# Nanobody edits against an iron-sulfur cluster biosynthesis family protein

The target is an iron-sulfur cluster biosynthesis family protein from Bacillaceae, or possibly one domain of it.

Target sequence: MNIQITKSAFSELSNRSNTFLDNYLSLKYDIDGCGCVVSGVIHLVEVELTEIEESLVLAKSNLPNVKVVYERQYEWVYDDDMLIDYESKVNSFILKSSNQIFNPRMKFIQEG

Starting nanobody, numbered sequentially along the chain: EVQLVESGGGLVQAGGSLRLSCVASGITISGDFMAWYRQPPGNERDWVATIDDDDTDYADSVKGRFTVSRDNAKNTLYLQMNSLEPEDTATYYCWDVTKNIWGQGTLVTVSS

Backbone model:
Amino acid sequence: MNIQITKSAFSELSNRSNTFLDNYLSLKYDIDGCGCVVSGVIHLVEVELTEIEESLVLAKSNLPNVKVVYERQYEWVYDDDMLIDYESKVNSFILKSSNQIFNPRMKFIQEG
Amino acid sequence: EVQLVESGGGLVQAGGSLRLSCVASGITISGDFMAWYRQPPGNERDWVATIDDDDTDYADSVKGRFTVSRDNAKNTLYLQMNSLEPEDTATYYCWDVTKNIWGQGTLVTVSS
């Protein structure tokens, strides 16, 4: 997976977190609530990792210091070329590709 | 040799103004995400501003007082700092976020 992070998304991450450049950003596919695998919701989660577990895959980011991982078992959810953007008018991150919008209101969650 | 060199720092009284410059050599900054960060004495680096072309974002603590701009003909990034406060005392760094290249910093001291 290649992931493009827009300037507006980078700025908002920097505004919300002083630590995200030291940590990992995880795309987490959450199927909780309905139990239906094809109805999951994607969250962006800042996680502290000492190593990337086998269950996670490192995406190729356009910004070298922004480390993004996603769940190996849910690779089928995503396109090969993904974009993380931020829309200030609705205070929400957007996950999309050239083909579709995956989450127009993606939450950023800081664990810890 | 690739480098970013900040200048324009110094001692200024509260309420004063300074303009910082960041001159790039060995690379072209046109089209890159550029940022200003600052490190107050004894503290971590804090985000100040980001620019991509003419699209700018600012930390809440500097919004309305600081302006980031770029002169592509001079391969130079600027930070205009107005209405300076003692809390603005820090070493200021420019960062080419796209290429992951940091400057060495320039010290700004704001006295009351």
């Amino acid at each position: 997976m290649n992931i493009q992070i827009t300037k507006s998304a980078f700025s908002e991450l920097s505004n919300r977190s002083n630590t995200f450049l030291d940590n990992y950003l995880s795309l987490k596919y959450d199927i909780d609530g309905c139990g239906c695998v094809v109805s999951g919701v994607i969250h962006l989660v800042e996680v502290e990792l000492t190593e990337i577990e086998e269950s996670l895959v490192l995406a190729k980011s356009n910004l070298p210091n922004v480390k993004v991982v996603y769940e190996r078992q849910y690779e089928w959810v995503y396109d090969d070329d993904m974009l993380i953007d931020y829309e200030s008018k609705v205070n929400s991150f957007i996950l999309k590709s050239s083909n579709q919008i995956f989450n127009p209101r993606m939450k950023f969650i800081q664990e810890g | 040799e690739v480098q970013l060199v900040e200048s324009g720092g110094g001692l200024v009284q509260a309420g004063g103004s300074l303009r910082l410059s960041c001159v790039a050599s060995g690379i072209t900054i046109s089209g890159d995400f550029m940022a200003w960060y600052r490190q107050p004495p004894g503290n971590e680096r804090d985000w100040v501003a980001t620019i991509d072309d003419d699209d700018t974002d600012y930390a809440d603590s500097v919004k309305g007082r600081f302006t980031v701009s770029r002169d592509n003909a001079k391969n130079t990034l600027y930070l205009q700092m107005n209405s300076l406060e003692p809390e603005d005392t820090a070493t200021y760094y420019c960062w080419d976020v796209t290429k992951n290249i940091w400057g060495q910093g320039t010290l700004v001291t704001v006295s009351s």

All structures and binding outcomes here come from computation, and none has been measured.

## N100Q

The binder's Asn100, in CDR3, rests against a target loop at Pro64 and hydrogen bonds to Asn65. Changing it to glutamine is expected to reduce affinity sharply. The variant has no reliable placement on the target. Glutamine keeps the amide but carries it one carbon farther out, which probably spoils a close fit with the loop.

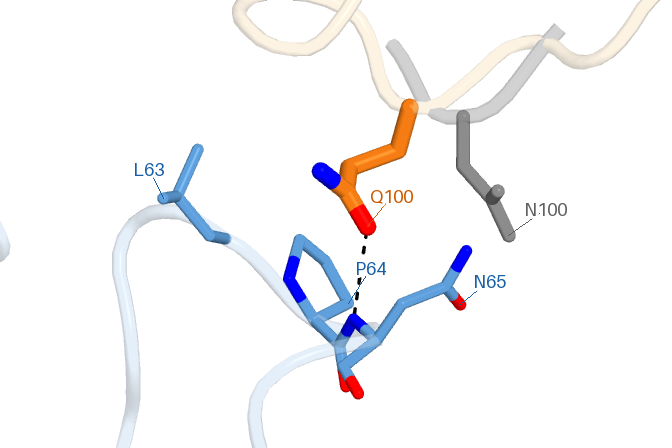
N100Q beside target Leu63, Pro64 and Asn65, with the old side chain in gray, the new one in orange and target residues in blue. Dashes in these pictures mark polar contacts in a single prediction; the text goes by what most predictions agree on, which may be fewer bonds.

## D52N, D55E and D57E

These three CDR2 aspartates surround the target's Lys7. Asp52 lies against it, Asp55 and Asp57 form salt bridges with it, and Asp57 also hydrogen bonds to target Ser11. The variant comes out far behind in the prediction, with its position on the target unresolved. Removing one charge and lengthening two acidic side chains may disturb the arrangement around the lysine, though no single edit can be blamed.

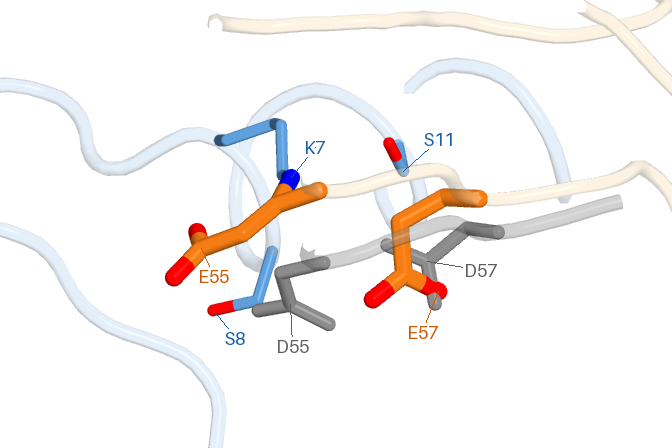
D57E and D55E with target Lys7, Ser8 and Ser11.

## F33Y

In CDR1, the binder's Phe33 sits against target Thr6, Lys7 and Leu63. With tyrosine here, computed binding goes down steeply and no dependable complex emerges. The only addition is a hydroxyl, so the site may lack room for a longer ring or a partner for its polar tip.

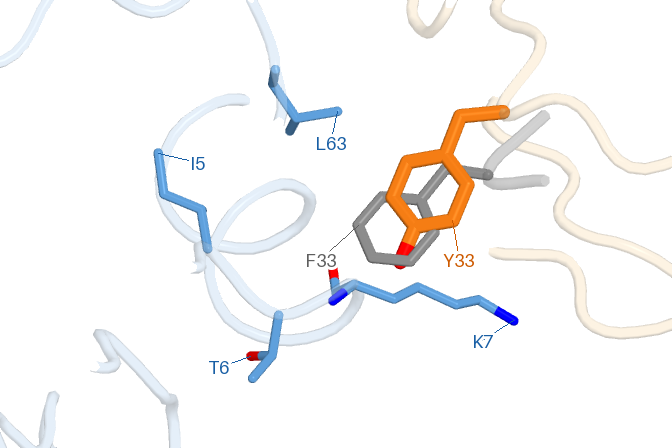
F33Y with target Ile5, Thr6, Lys7 and Leu63.

## F33I

Isoleucine replaces the same phenylalanine, whose ring meets target Thr6, Lys7 and Leu63. This variant is predicted to bind much more tightly and becomes the best design so far. Ile33 keeps the contacts with Lys7 and Leu63 and gives up Thr6. Taken with the tyrosine result, this suggests that a compact hydrophobic group fits between the lysine's carbon chain and the leucine better than an aromatic ring does.

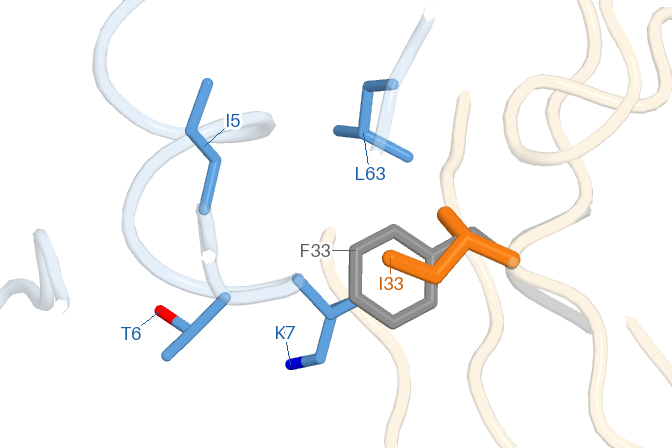
F33I with target Ile5, Thr6, Lys7 and Leu63.

## W95V, V97W and T98M

In the binder's CDR3, Trp95 contacts target Phe10, Leu21 and Asn65, Val97 contacts Phe10 and Leu63, and Thr98 grazes the loop from Asn62 to Pro64. Edited together, they give a much poorer predicted binder than the F33I design. The model cannot place it with confidence. Tryptophan may crowd the space that valine filled at 97, or valine may leave a gap at 95, but the effects cannot be separated.

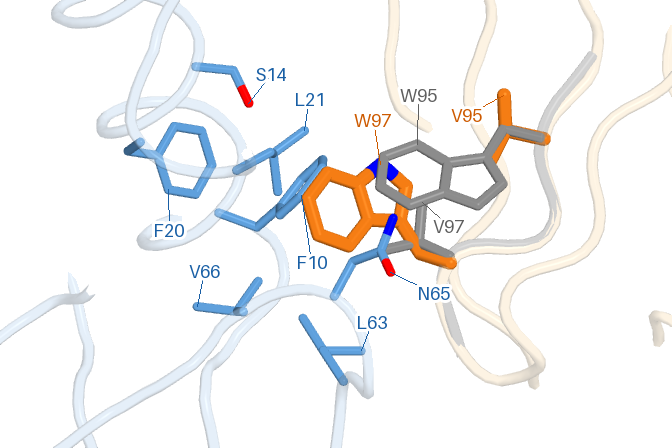
V97W and W95V laid onto the earlier design's pose, with target Phe10, Ser14, Phe20, Leu21, Leu63, Asn65 and Val66.

## D55Y

The binder's Asp55 lies along target Lys7 and forms a salt bridge with it. Tyrosine in its place is expected to reduce affinity greatly, and the binding mode becomes uncertain. A bulky neutral ring cannot make that salt bridge, which is a likely cause.

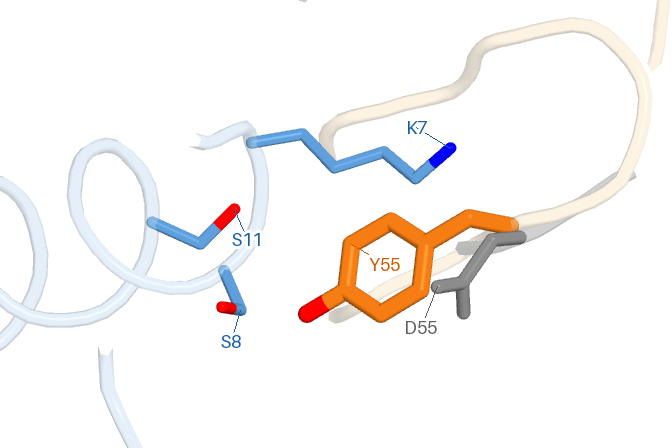
D55Y with target Lys7, Ser8 and Ser11.

## D57G

Asp57 of the binder links two residues on a target helix, through a salt bridge to Lys7 and a hydrogen bond to Ser11. With glycine, the variant falls far behind in the prediction and finds no settled position. Removing the side chain rules out both interactions and may also loosen the CDR2 backbone.

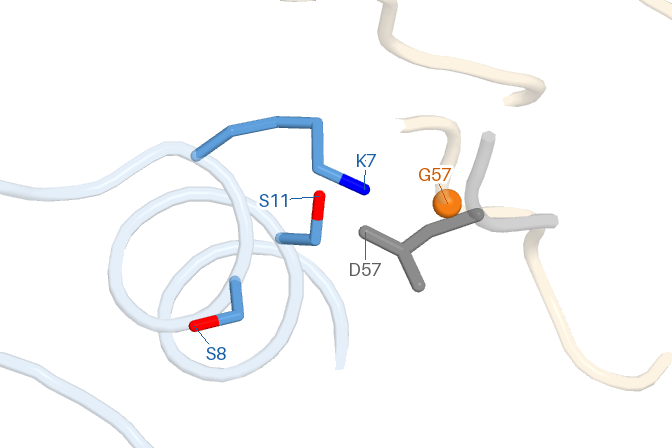
D57G with target Lys7, Ser8 and Ser11.

## D52R

The binder's Asp52 touches target Lys7 without forming a salt bridge. Arginine here is predicted to bind far more weakly. No trustworthy complex is available to inspect, but a large positive side chain beside the lysine would plausibly repel or crowd it.

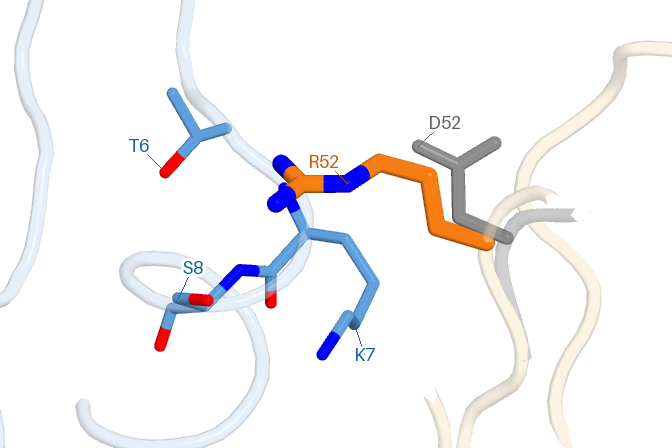
D52R laid onto the earlier design's pose, with target Thr6, Lys7 and Ser8.

## D57Q

Glutamine replaces binder Asp57, the partner of target Lys7 and Ser11. Computed binding drops by a wide margin, and the nanobody's placement is unreliable. Glutamine can still hydrogen bond, but it is longer and uncharged. Since glycine also fares poorly, the site probably needs the short carboxylate itself.

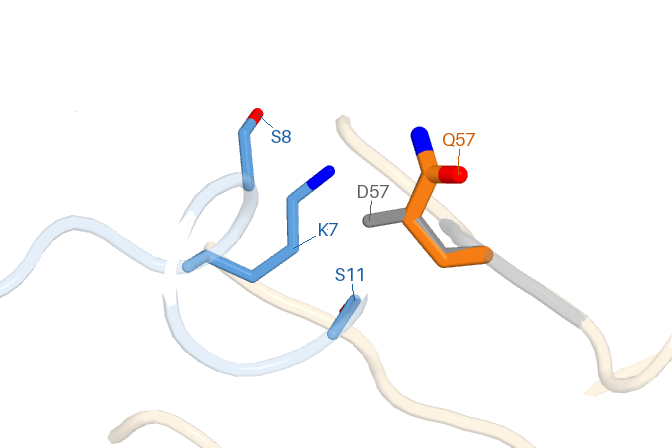
D57Q with target Lys7, Ser8 and Ser11.

## D52E

Binder Asp52, which rests against target Lys7, becomes glutamate. The edit is expected to enhance affinity and joins F33I in the best design so far. Glu52 also rests against Lys7, with no new salt bridge, so the contacts do not explain the gain. The extra carbon may place the negative charge more favorably, a reading consistent with the loss seen for arginine.

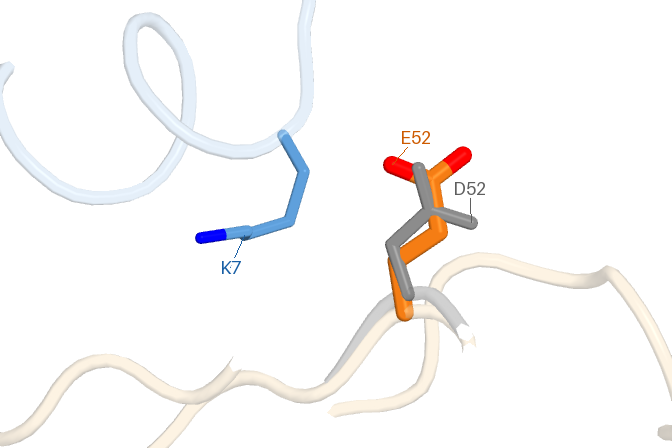
D52E with target Lys7.

## T50V, D55N and V97D

In the design carrying F33I and D52E, Thr50 of CDR2 contacts target Lys7 and Phe10 and hydrogen bonds to Ser11. The binder's Asp55 now only brushes Lys7, while its Val97 lies against Phe10 and Leu63. The triple variant is a far poorer predicted binder and has no well-defined bound position. It removes a hydroxyl, neutralizes an acid near the lysine and puts a charge against hydrophobic residues, any of which could be responsible.

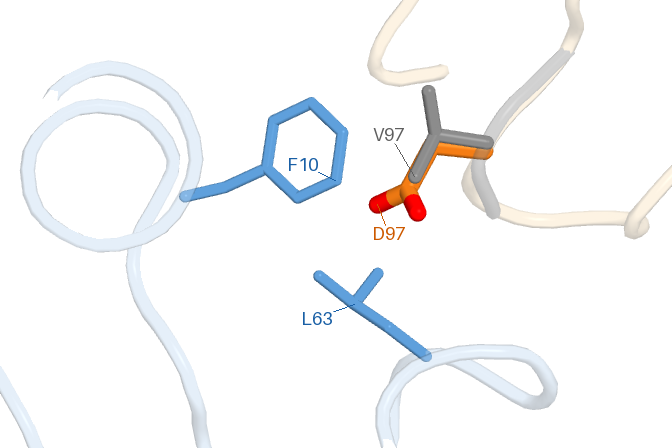
V97D laid onto the earlier design's pose, with target Phe10 and Leu63.

## I29F

The binder's Ile29, in CDR1, has no consistent contact with the target. Phenylalanine leaves computed binding about the same, and the edit is not kept. The new ring does not engage the target either, which probably explains why the added bulk matters so little.

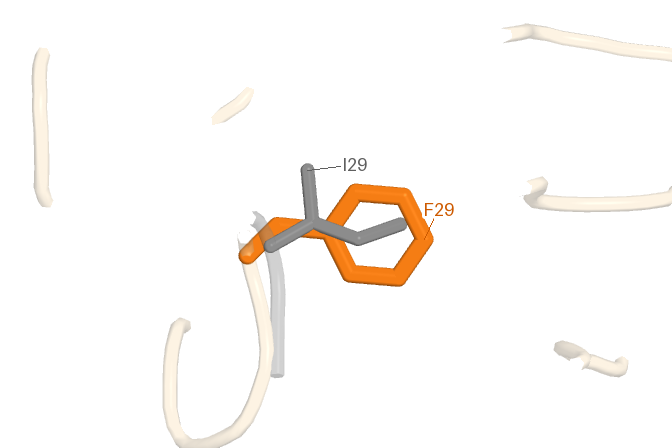
I29F, with no target residue close enough to be drawn.

## D55L

Leucine replaces binder Asp55, which makes only glancing contact with target Lys7 in the best design so far. The variant is predicted to bind much more weakly and cannot be docked convincingly. So light a contact hardly accounts for the loss. As with tyrosine, the missing charge may matter even at a distance, or aspartate may help shape the CDR2 turn.

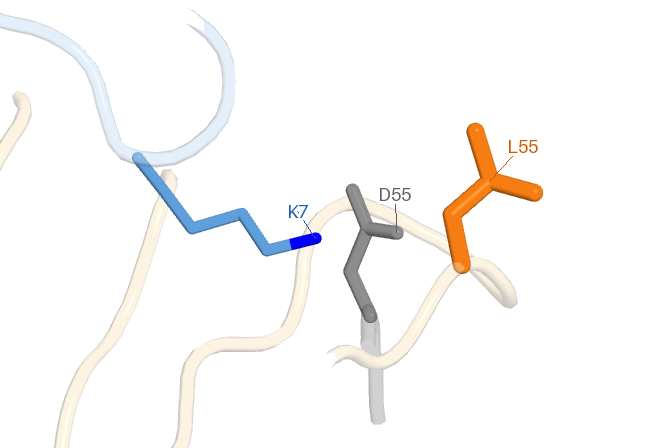
D55L with target Lys7.

## S30G

Ser30, another of the binder's CDR1 residues, makes no lasting contact with the target. The glycine variant comes out roughly level in the prediction and is not adopted. Gly30 also stays clear of the target, so the serine side chain appears to contribute little.

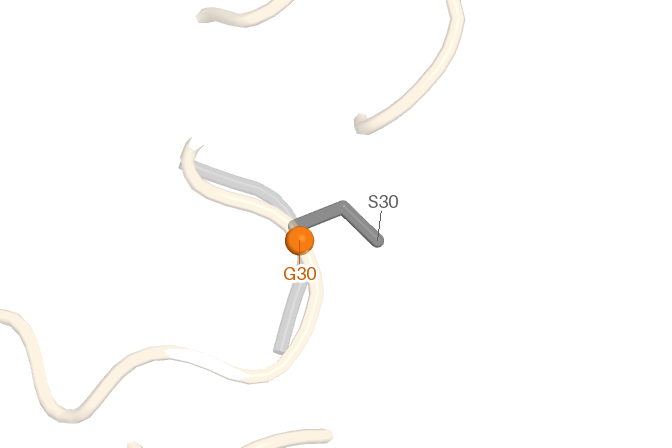
S30G, with no target residue close enough to be drawn.

## T50F, D55L and T56P

All three edits fall in the binder's CDR2, where Thr50 meets target Lys7, Phe10 and Ser11, and Asp55 and Thr56 skim Lys7. Computed binding goes down heavily, leaving no credible complex. D55L alone already causes a large predicted loss. The ring at 50 and the proline at 56 could add crowding and backbone strain, but this variant cannot show that.

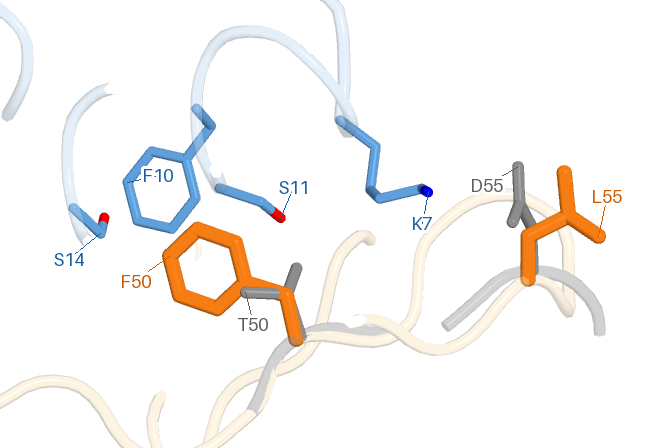
T50F and D55L laid onto the earlier design's pose, with target Lys7, Phe10, Ser11 and Ser14.

## S30G, W95M and T98S

The binder's Ser30 is away from the interface, its Trp95 contacts target Phe10, Leu21 and Asn65, and its Thr98 lightly touches Asn62, Leu63 and Pro64. This variant comes out ahead in the prediction, and all three edits enter the best design so far.

Met95 retains only a faint contact with Asn65, and Ser98 grazes the same loop as before. The binder's Tyr37 also loses a hydrogen bond to target Ser14, so the contacts do not explain the improvement. S30G alone makes little difference, which points toward CDR3 without singling out either edit. Smaller side chains there may let the loop settle more easily.

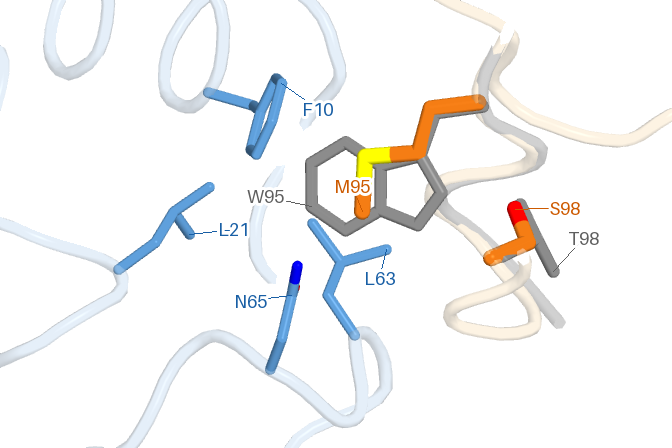
W95M and T98S with target Phe10, Leu21, Leu63 and Asn65.

## T50H

The binder's Thr50 now lies against target Lys7 and hydrogen bonds to Ser11. Histidine is expected to reduce affinity substantially, and the edit is dropped. The variant's position on the target is unclear. An imidazole is probably too large to sit by the helix and reproduce the hydroxyl's bond. The earlier valine and phenylalanine edits also lack that hydroxyl, although both come with other changes.

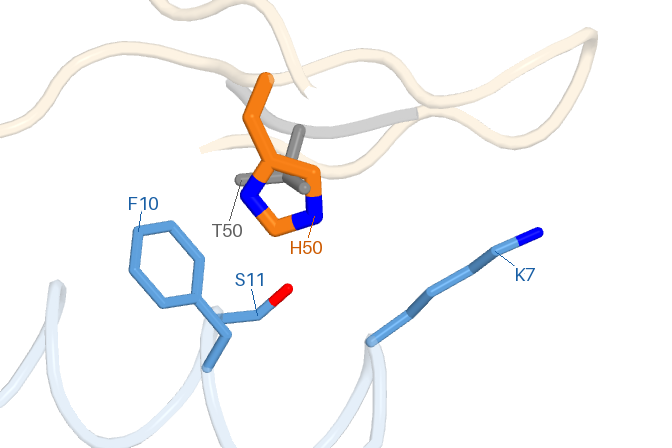
T50H with target Lys7, Phe10 and Ser11.

## The resulting design

The best design overall carries S30G, F33I, D52E, W95M and T98S. It is predicted to bind much more tightly than the starting nanobody, and its modelled interface is confident.

Final sequence: EVQLVESGGGLVQAGGSLRLSCVASGITIGGDIMAWYRQPPGNERDWVATIEDDDTDYADSVKGRFTVSRDNAKNTLYLQMNSLEPEDTATYYCMDVSKNIWGQGTLVTVSS

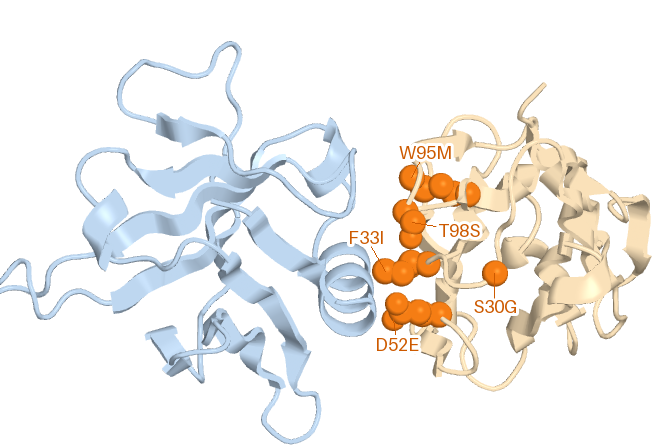
The whole final complex, with the target in pale blue, the binder in pale orange and the side chains that differ from the start as orange spheres.

## What the predictions favor

The interface centers on the target's helical Lys7 and Ser11, where the predictions favor acidic side chains in CDR2. In the final model, binder Asp55 and Asp57 both form salt bridges with Lys7, Glu52 lies against it, and Thr50 and Asp57 hydrogen bond to Ser11. Glutamate is preferred at 52, aspartate at 55 and 57, and the small hydroxyl side chain of threonine at 50.

Target Phe10 and Leu63 appear to suit compact hydrophobic partners. Binder Ile33 spans Lys7 and Leu63 and gives the largest predicted gain from a single edit. Val97 covers Phe10 and Leu63, though it is never varied alone. The binder's Asn100 fits against target Pro64 and Asn65 and is favored over glutamine, even though its hydrogen bond is absent from the final model.

Two untested framework residues complete the interface: binder Trp47 lies across target Ser11, Ser14 and Asn15, and binder Glu44 hydrogen bonds to target Asn18. Binder positions 29 and 30 tolerate the changes tried, and tryptophan is not required at 95, at least when methionine comes with Ser98 and Gly30.

The predictions argue against an aromatic ring at binder position 33, histidine at 50, a positive charge at 52, neutral replacements at 55 or 57, and a longer amide at 100.